# Substitutions in a nanobody against a bacterial HEPN domain-containing protein

The target, a bacterial HEPN domain-containing protein: MNRHERLKISQDYVNEAKELISFGVETHYIMNALYYSMFNAVLAVLDIDDFSGYTHDKIFEVFDEKLVKKKKFPEELFDSLKFARTFRHKCDDDSSCELVPEPTLDEVQSLYPKVIDFLSVSVQLSQ

The starting nanobody, numbered sequentially: QVQLVESGGGLVQAGGSLRLSCAASGSISSFFRLGWYRQAPGKERELVAAIRVIDGTKYYADSVKGRFTISRDNAKNTVYLQMNSLKPEDTAVYYCAAKERADEDPYWGQGTQVTVSS

Predicted starting complex, target first:
């Protein structure tokens, strides 16, 4: 999956998050969509086609070193990615699930505009 | 473009079960979302259940959670809705929907009537 396809999928996820808010579904589904929007944007910025050999933590480490620590990507937006990760990803990545709190509606609604900004910066960096 | 055909609707007593099927005329494996919606008389069409295809995440309306299960068979290009513990308030026309992209209008099936008698 190339960089352009990653950005399209990122946009798809953030658009779904907006729609899921209106459906009144459980907030962890909304947070999951917001998380994967940002994660796919990270893969686009790093120009990663196949990440199947890497953990999400390793990808975040690379992104931090190449972009955030070098002041090429806003730390505040990277904090949004790390925040979203605390709610969902454990059950998606292996068969053992840790109990995680349900995000509040306020948390998902306040995160949404930050994810829009995350994608905007990621598009600029992927040109 | 994709055509969707629902089947499996009908009349059932409260507490009963039905299984709806939605056959797609082409591959749906690359679509963004596959889902079931319903519309009761005098009400707006509402989401019942959906699958986000890329990661397999399933989500449900609160009113059906624990009673309905969405599934798919990619080899048959078919989406299913298993409806258990049916209630009279589940009475509606049920529509299959497939979104190729999240920002595009879905393809819709013709609908299948589900009627739950008390």
């Amino acid at each position: 999956m190339n960089r352009h396809e990653r950005l399209k999928i990122s946009q798809d996820y953030v658009n779904e998050a907006k729609e899921l808010i209106s459906f009144g579904v459980e907030t962890h589904y909304i947070m999951n969509a917001l998380y994967y929007s940002m994660f796919n944007a990270v893969l686009a910025v790093l120009d990663i086609d196949d990440f199947s050999g890497y953990t999400h933590d390793k990808i975040f480490e690379v992104f931090d070193e190449k972009l955030v620590k070098k002041k090429k990507f806003p730390e505040e937006l990277f904090d949004s990615l790390k925040f979203a990760r605390t709610f969902r990803h454990k059950c998606d990545d292996d068969s053992s699930c840790e109990l995680v709190p349900e995000p509040t509606l306020d948390e998902v609604q306040s995160l949404y505009p930050k994810v829009i900004d995350f994608l905007s910066v990621s598009v600029q960096l992927s040109q | 473009q994709v055509q969707l055909v629902e089947s499996g609707g009908g009349l059932v007593q409260a507490g009963g079960s039905l299984r709806l099927s939605c056959a797609a005329s082409g591959s749906i494996s690359s679509f963004f979302r596959l889902g079931w919606y319903r519309q009761a008389p005098g009400k707006e069409r509402e989401l019942v259940a959906a699958i986000r295809v890329i990661d397999g995440t399933k989500y449900y309306a609160d009113s059906v959670k624990g009673r309905f299960t969405i599934s798919r068979d990619n080899a048959k290009n078919t989406v299913y809705l298993q409806m258990n513990s049916l209630k009279p308030e589940d009475t509606a026309v049920y529509y299959c929907a497939a979104k190729e992209r999240a920002d595009e209008d879905p393809y819709w099936g013709q609908g299948t009537q589900v009627t739950v008698s008390s």

All structures and outcomes here are computed predictions, not measurements.

## Candidate 1

What does D55W do in the binder's CDR2?

Prediction: It is expected to hurt. Asp55 hydrogen-bonds to target Tyr13, whereas the tryptophan variant cannot be placed reliably. A bulky ring may suit this spot poorly.

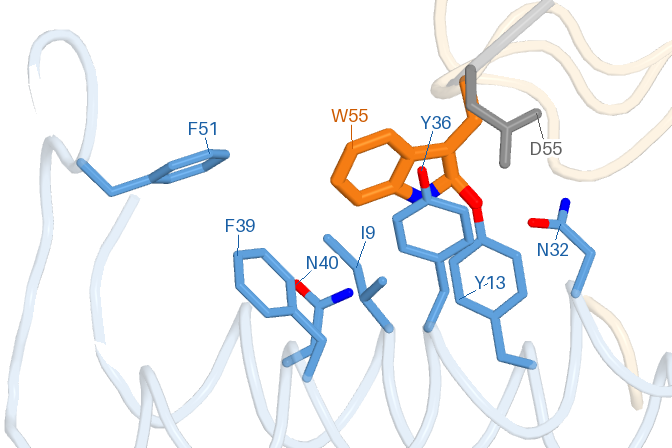
D55W near target Tyr13 and Tyr36, with the old side chain gray, the new one orange and target residues blue. These views use one predicted model apiece and draw its polar contacts as dashes; the description keeps to bonds found in a majority of the models.

## Candidate 2

How does A102G in CDR3 fare?

Prediction: It is predicted to stabilize the complex greatly, and this candidate becomes the parent, the design on which further substitutions are made. Ala102 rested against target Asp12; Gly102 hydrogen-bonds to it through the backbone, perhaps because losing the methyl lets the loop settle closer. Binder Arg101 gains contact with target Ile9, although binder Lys99 loses its salt bridge to target Glu19.

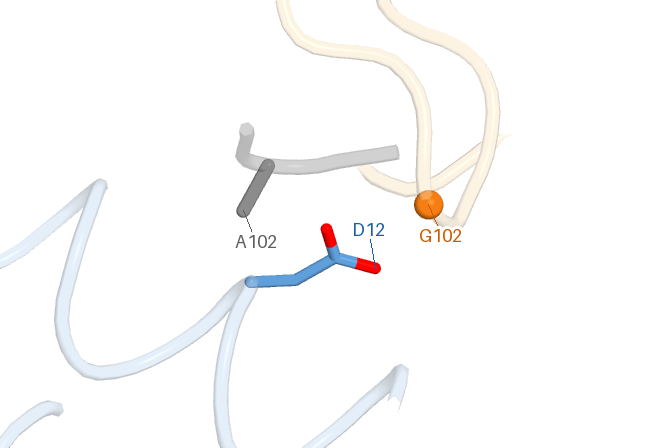
A102G beside target Asp12, with the old binder laid onto the new pose.

## Candidate 3

What follows from I54T+K58S+Y59K+G102W?

Prediction: The set is expected to hurt badly, leaving no dependable pose. The parent's Ile54 meets target Ile9 and Tyr13, and its Tyr59 meets target Glu16, Leu20 and Tyr29. Losing that packing or crowding position 102 could be responsible.

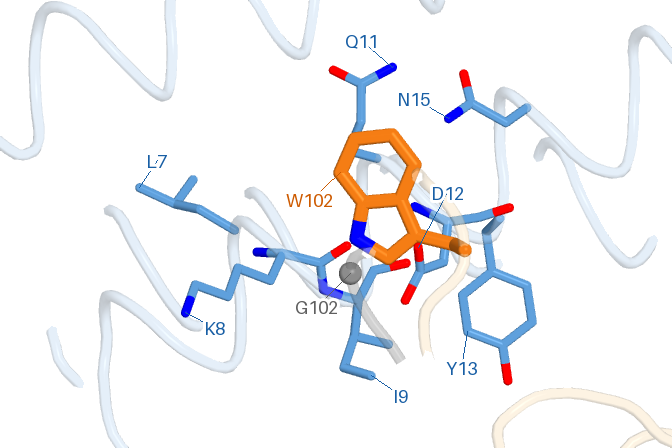
G102W near target Asp12, with the variant laid onto the parent's pose.

## Candidate 4

What about T57I+R101S+G102A+P106D?

Prediction: Together they are predicted to destabilize the complex severely. No reliable pose emerges. The set reverses the glycine substitution beside target Asp12 and removes the arginine lying against target Ile9. Both are plausible causes, but neither is isolated here.

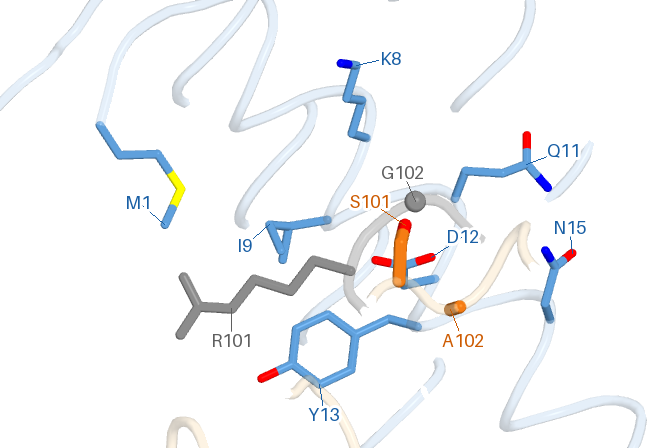
G102A+R101S near target Ile9 and Asp12, overlaid on the parent's pose.

## Candidate 5

How does Y59T affect the complex?

Prediction: It is expected to help, and is carried forward. Tyr59 hydrogen-bonded to target Glu16 and lay against Leu20 and Tyr29; the smaller Thr59 sits against target Val25 and Tyr29. Binder Arg33 now contacts target Glu16, while binder Asp55 loses its hydrogen bond. A compact branched side chain may fit this nonpolar patch better.

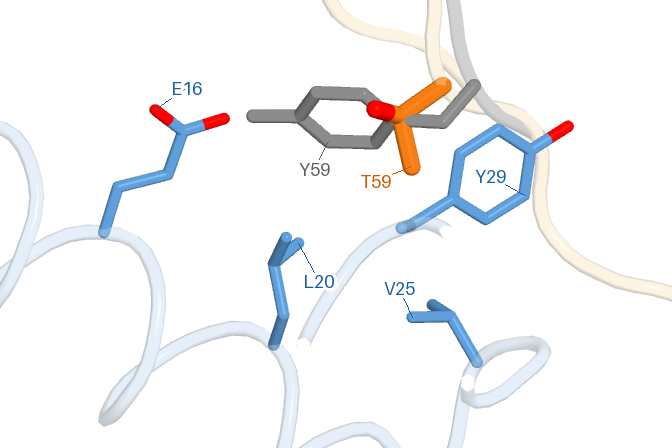
Y59T among target Glu16, Leu20, Val25 and Tyr29.

## Candidate 6

What is the effect of S29F+L34I+K58I+T59Y?

Prediction: This combination is predicted to destabilize the complex. Binder positions 29 and 34 make no lasting target contact, and 58 only grazes target Tyr29. Tyr59 resumes its old contacts at the expense of target Val25. That reversal is the likeliest cause, given candidate 5.

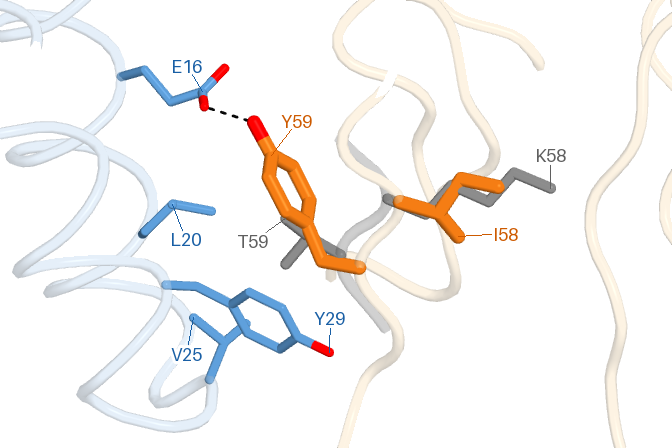
T59Y+K58I with target Glu16, Leu20, Val25 and Tyr29.

## Candidate 7

What happens with R52D in CDR2?

Prediction: It is expected to hurt greatly. Arg52 forms a salt bridge with target Glu16, hydrogen-bonds to target Asn32 and leans on target Tyr13. The variant has no trustworthy pose, probably because aspartate is too short for these contacts and repels the glutamate.

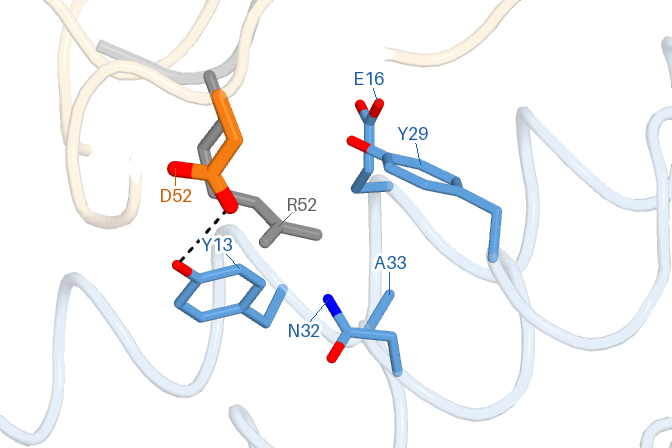
R52D facing target Tyr13, Glu16 and Asn32.

## Candidate 8

How does T57E compare with the parent?

Prediction: Little change is expected, and the parent stays. Thr57 has no steady target contact, and Glu57 only brushes target Tyr29 and Asn32. Binder Asp55 regains its hydrogen bond to target Tyr13, without evident benefit.

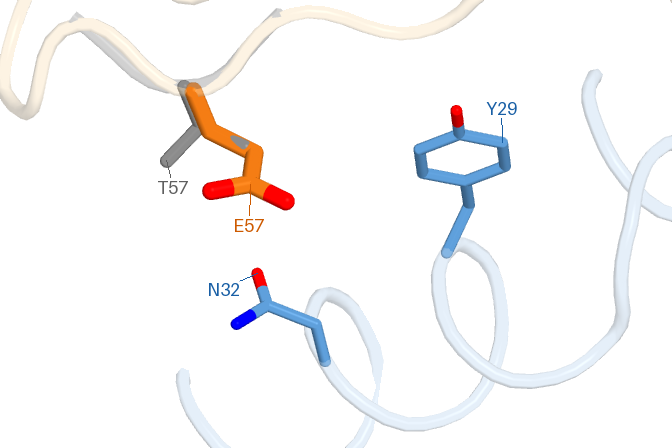
T57E near target Tyr29 and Asn32.

## Candidate 9

What does R33N do in CDR1?

Prediction: Predicted stability is about the same, so it is not adopted. Arg33 contacts target Glu16 and forms a salt bridge with Glu19, while Asn33 scarcely reaches Glu16. Binder Lys99 takes up a bridge to Glu19, which may compensate.

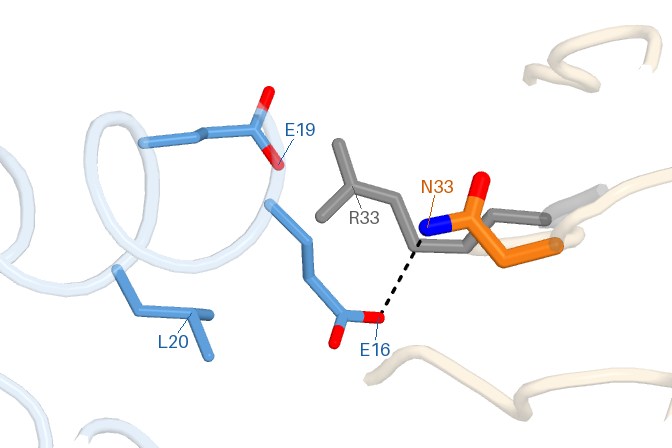
R33N beside target Glu16, Glu19 and Leu20.

## Candidate 10

What comes of D103E in CDR3?

Prediction: It is expected neither to help nor to hurt, and is set aside. Either acid only skims target Asp12, so the extra length appears to matter little.

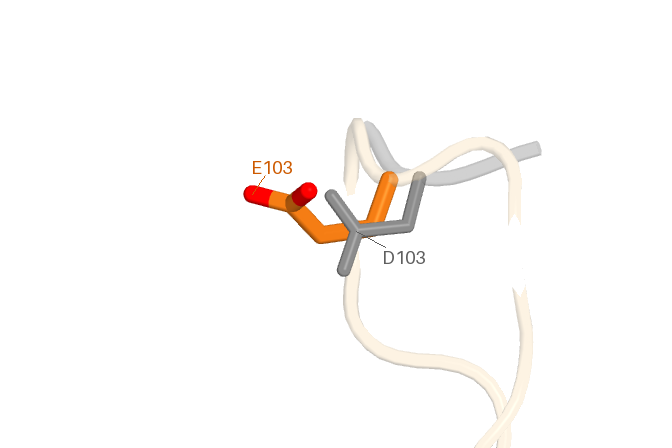
D103E, with no target residue close enough to draw.

## Candidate 11

How does P106S fare?

Prediction: The complex is predicted to be about as stable, and the parent stands. Neither residue holds a target contact, and the loop apparently tolerates losing proline's rigidity.

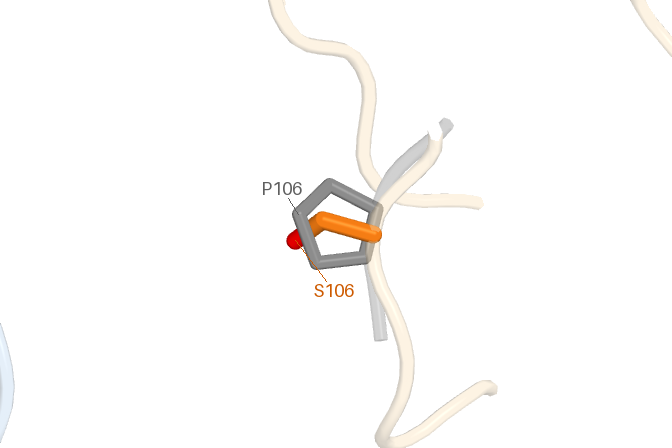
P106S, with no target residue within drawing range.

## Candidate 12

What is the effect of F32L in CDR1?

Prediction: It is predicted to destabilize the complex sharply. Phe32 lies across target Asp12, Tyr13 and Glu16, and the leucine variant yields no reliable pose. Leucine is also hydrophobic, so the ring's broad, flat shape seems to matter.

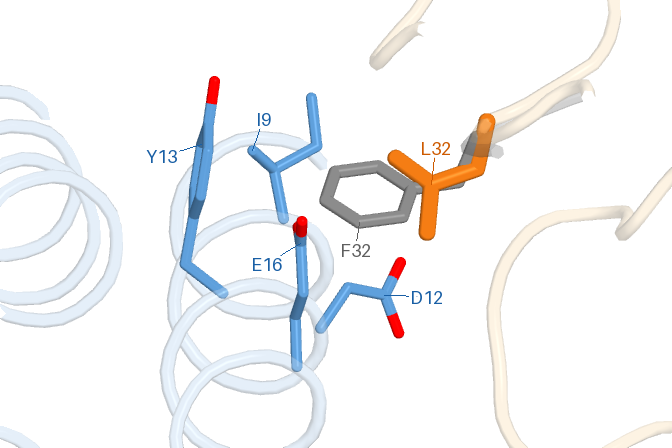
F32L by target Asp12, Tyr13 and Glu16.

## Candidate 13

And F32I at the same position?

Prediction: Isoleucine is expected to hurt. Of the ring's target partners, it keeps only Asp12. Elsewhere, binder Tyr37 loses its hydrogen bond to target Glu19, and binder Arg101 trades target Ile9 for a salt bridge with Glu5. An aliphatic side chain seems to cover too little of this helix.

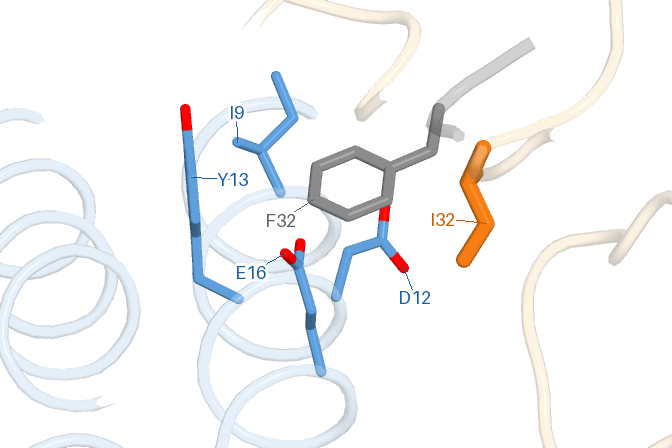
F32I by target Asp12, Tyr13 and Glu16.

## Candidate 14

What does D55Y do?

Prediction: It is predicted to destabilize the complex. Asp55 hardly meets target Tyr13 in this parent, whereas Tyr55 nestles against target Tyr13 and Tyr36 and hydrogen-bonds to target Arg6. However, binder Arg33, Tyr37 and Thr59 lose contacts with target Glu16, Glu19 and Val25, respectively. Accommodating a ring here may shift the rest of the interface.

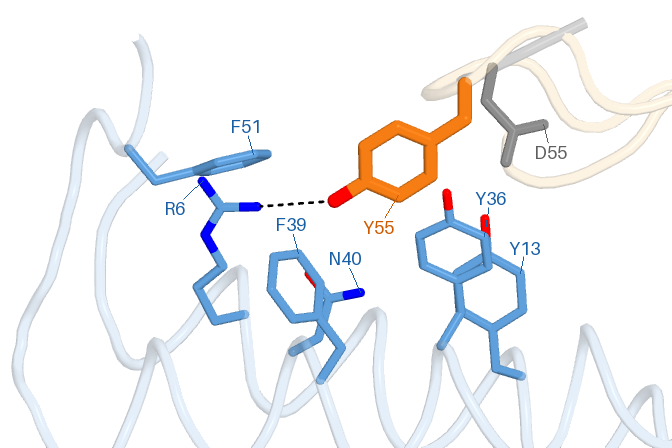
D55Y among target Arg6, Tyr13 and Tyr36.

## Candidate 15

What follows from R33V+R52L+I54H+K99E?

Prediction: These are expected to hurt severely, and no convincing pose remains. The parent's Arg33, Arg52 and Lys99 form salt bridges with target Glu19, Glu16 and Asp12, and its Ile54 touches target Ile9. Stripping positive charge opposite an acidic helix is a likely cause, though individual effects cannot be separated.

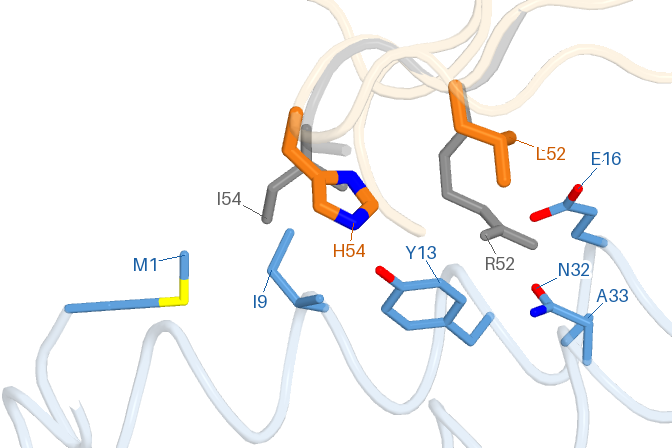
R52L+I54H near target Ile9, Tyr13 and Glu16, overlaid on the parent's pose.

## Candidate 16

What follows from R33N+L34I+V53I+D103E?

Prediction: The set is predicted to stabilize the complex, and all four substitutions pass into the parent. Asn33 gives up arginine's bridge to target Glu19 but hydrogen-bonds to Glu16, and binder Asp55 again bonds to target Tyr13. Binder positions 34 and 53 still lack steady target contacts, and 103 remains marginal. R33N and D103E were each neutral alone, so the isoleucines may help shape the loops, but the contacts do not settle this.

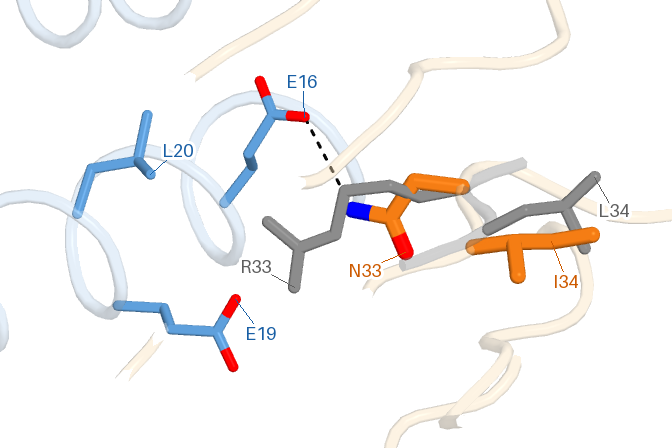
R33N+L34I with target Glu16, Glu19 and Leu20.

## Candidate 17

How does F32Y+R52P+R101V+G102Q fare?

Prediction: It is expected to hurt greatly, and the variant cannot be placed with confidence. All four replaced residues touch the target, together reaching its Ile9, Asp12, Tyr13, Glu16 and Asn32. Binder positions 32, 52 and 102 were each sensitive alone, so several substitutions may contribute.

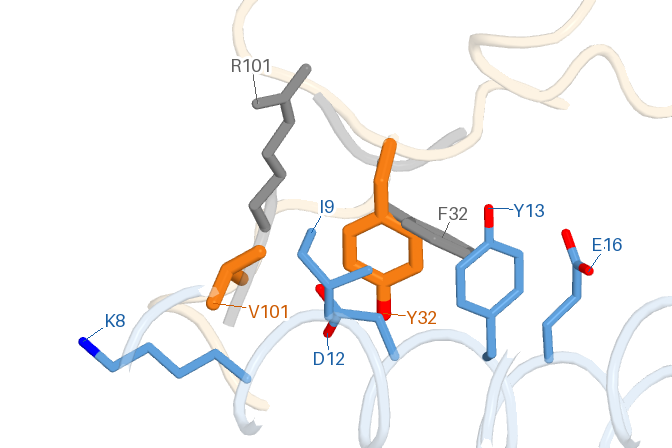
F32Y+R101V near target Ile9, Asp12 and Tyr13, overlaid on the parent's pose.

## What this target wants

Candidate 16 is the best design, carrying R33N+L34I+V53I+Y59T+A102G+D103E. It has a confidently modelled interface and is predicted to form a far more stable complex than the starting nanobody.

Its sequence: QVQLVESGGGLVQAGGSLRLSCAASGSISSFFNIGWYRQAPGKERELVAAIRIIDGTKTYADSVKGRFTISRDNAKNTVYLQMNSLKPEDTAVYYCAAKERGEEDPYWGQGTQVTVSS

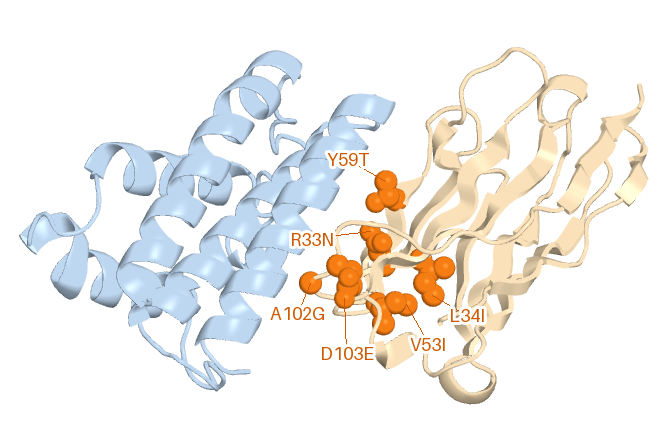
The final complex, with the target pale blue, the binder pale orange and side chains that differ from the start as orange spheres.

The predictions favor a binder fitted closely to the target helix bearing Ile9, Asp12, Tyr13, Glu16 and Glu19. Three binder residues stand out: Phe32 supplies a flat ring, Arg52 a long positive side chain for target Glu16, and Gly102 a backbone that can reach target Asp12. At binder position 59, compact threonine is preferred to tyrosine beside target Val25 and Tyr29, while position 33 accepts arginine or asparagine.

Around these, binder Ile54 and Arg101 cover target Ile9, binder Tyr37 and Leu47 meet target Phe23, and binder Lys65 pairs with target Glu26. None of these was varied alone, so their importance is less certain. Binder positions 57, 103 and 106 tolerate the single substitutions tried.

The predictions disfavor aliphatic replacements for Phe32, an acid at 52, large aromatics at 55 and anything bigger than glycine at 102. As Tyr55 suggests, new local contacts can come at too high a cost to the rest of the interface.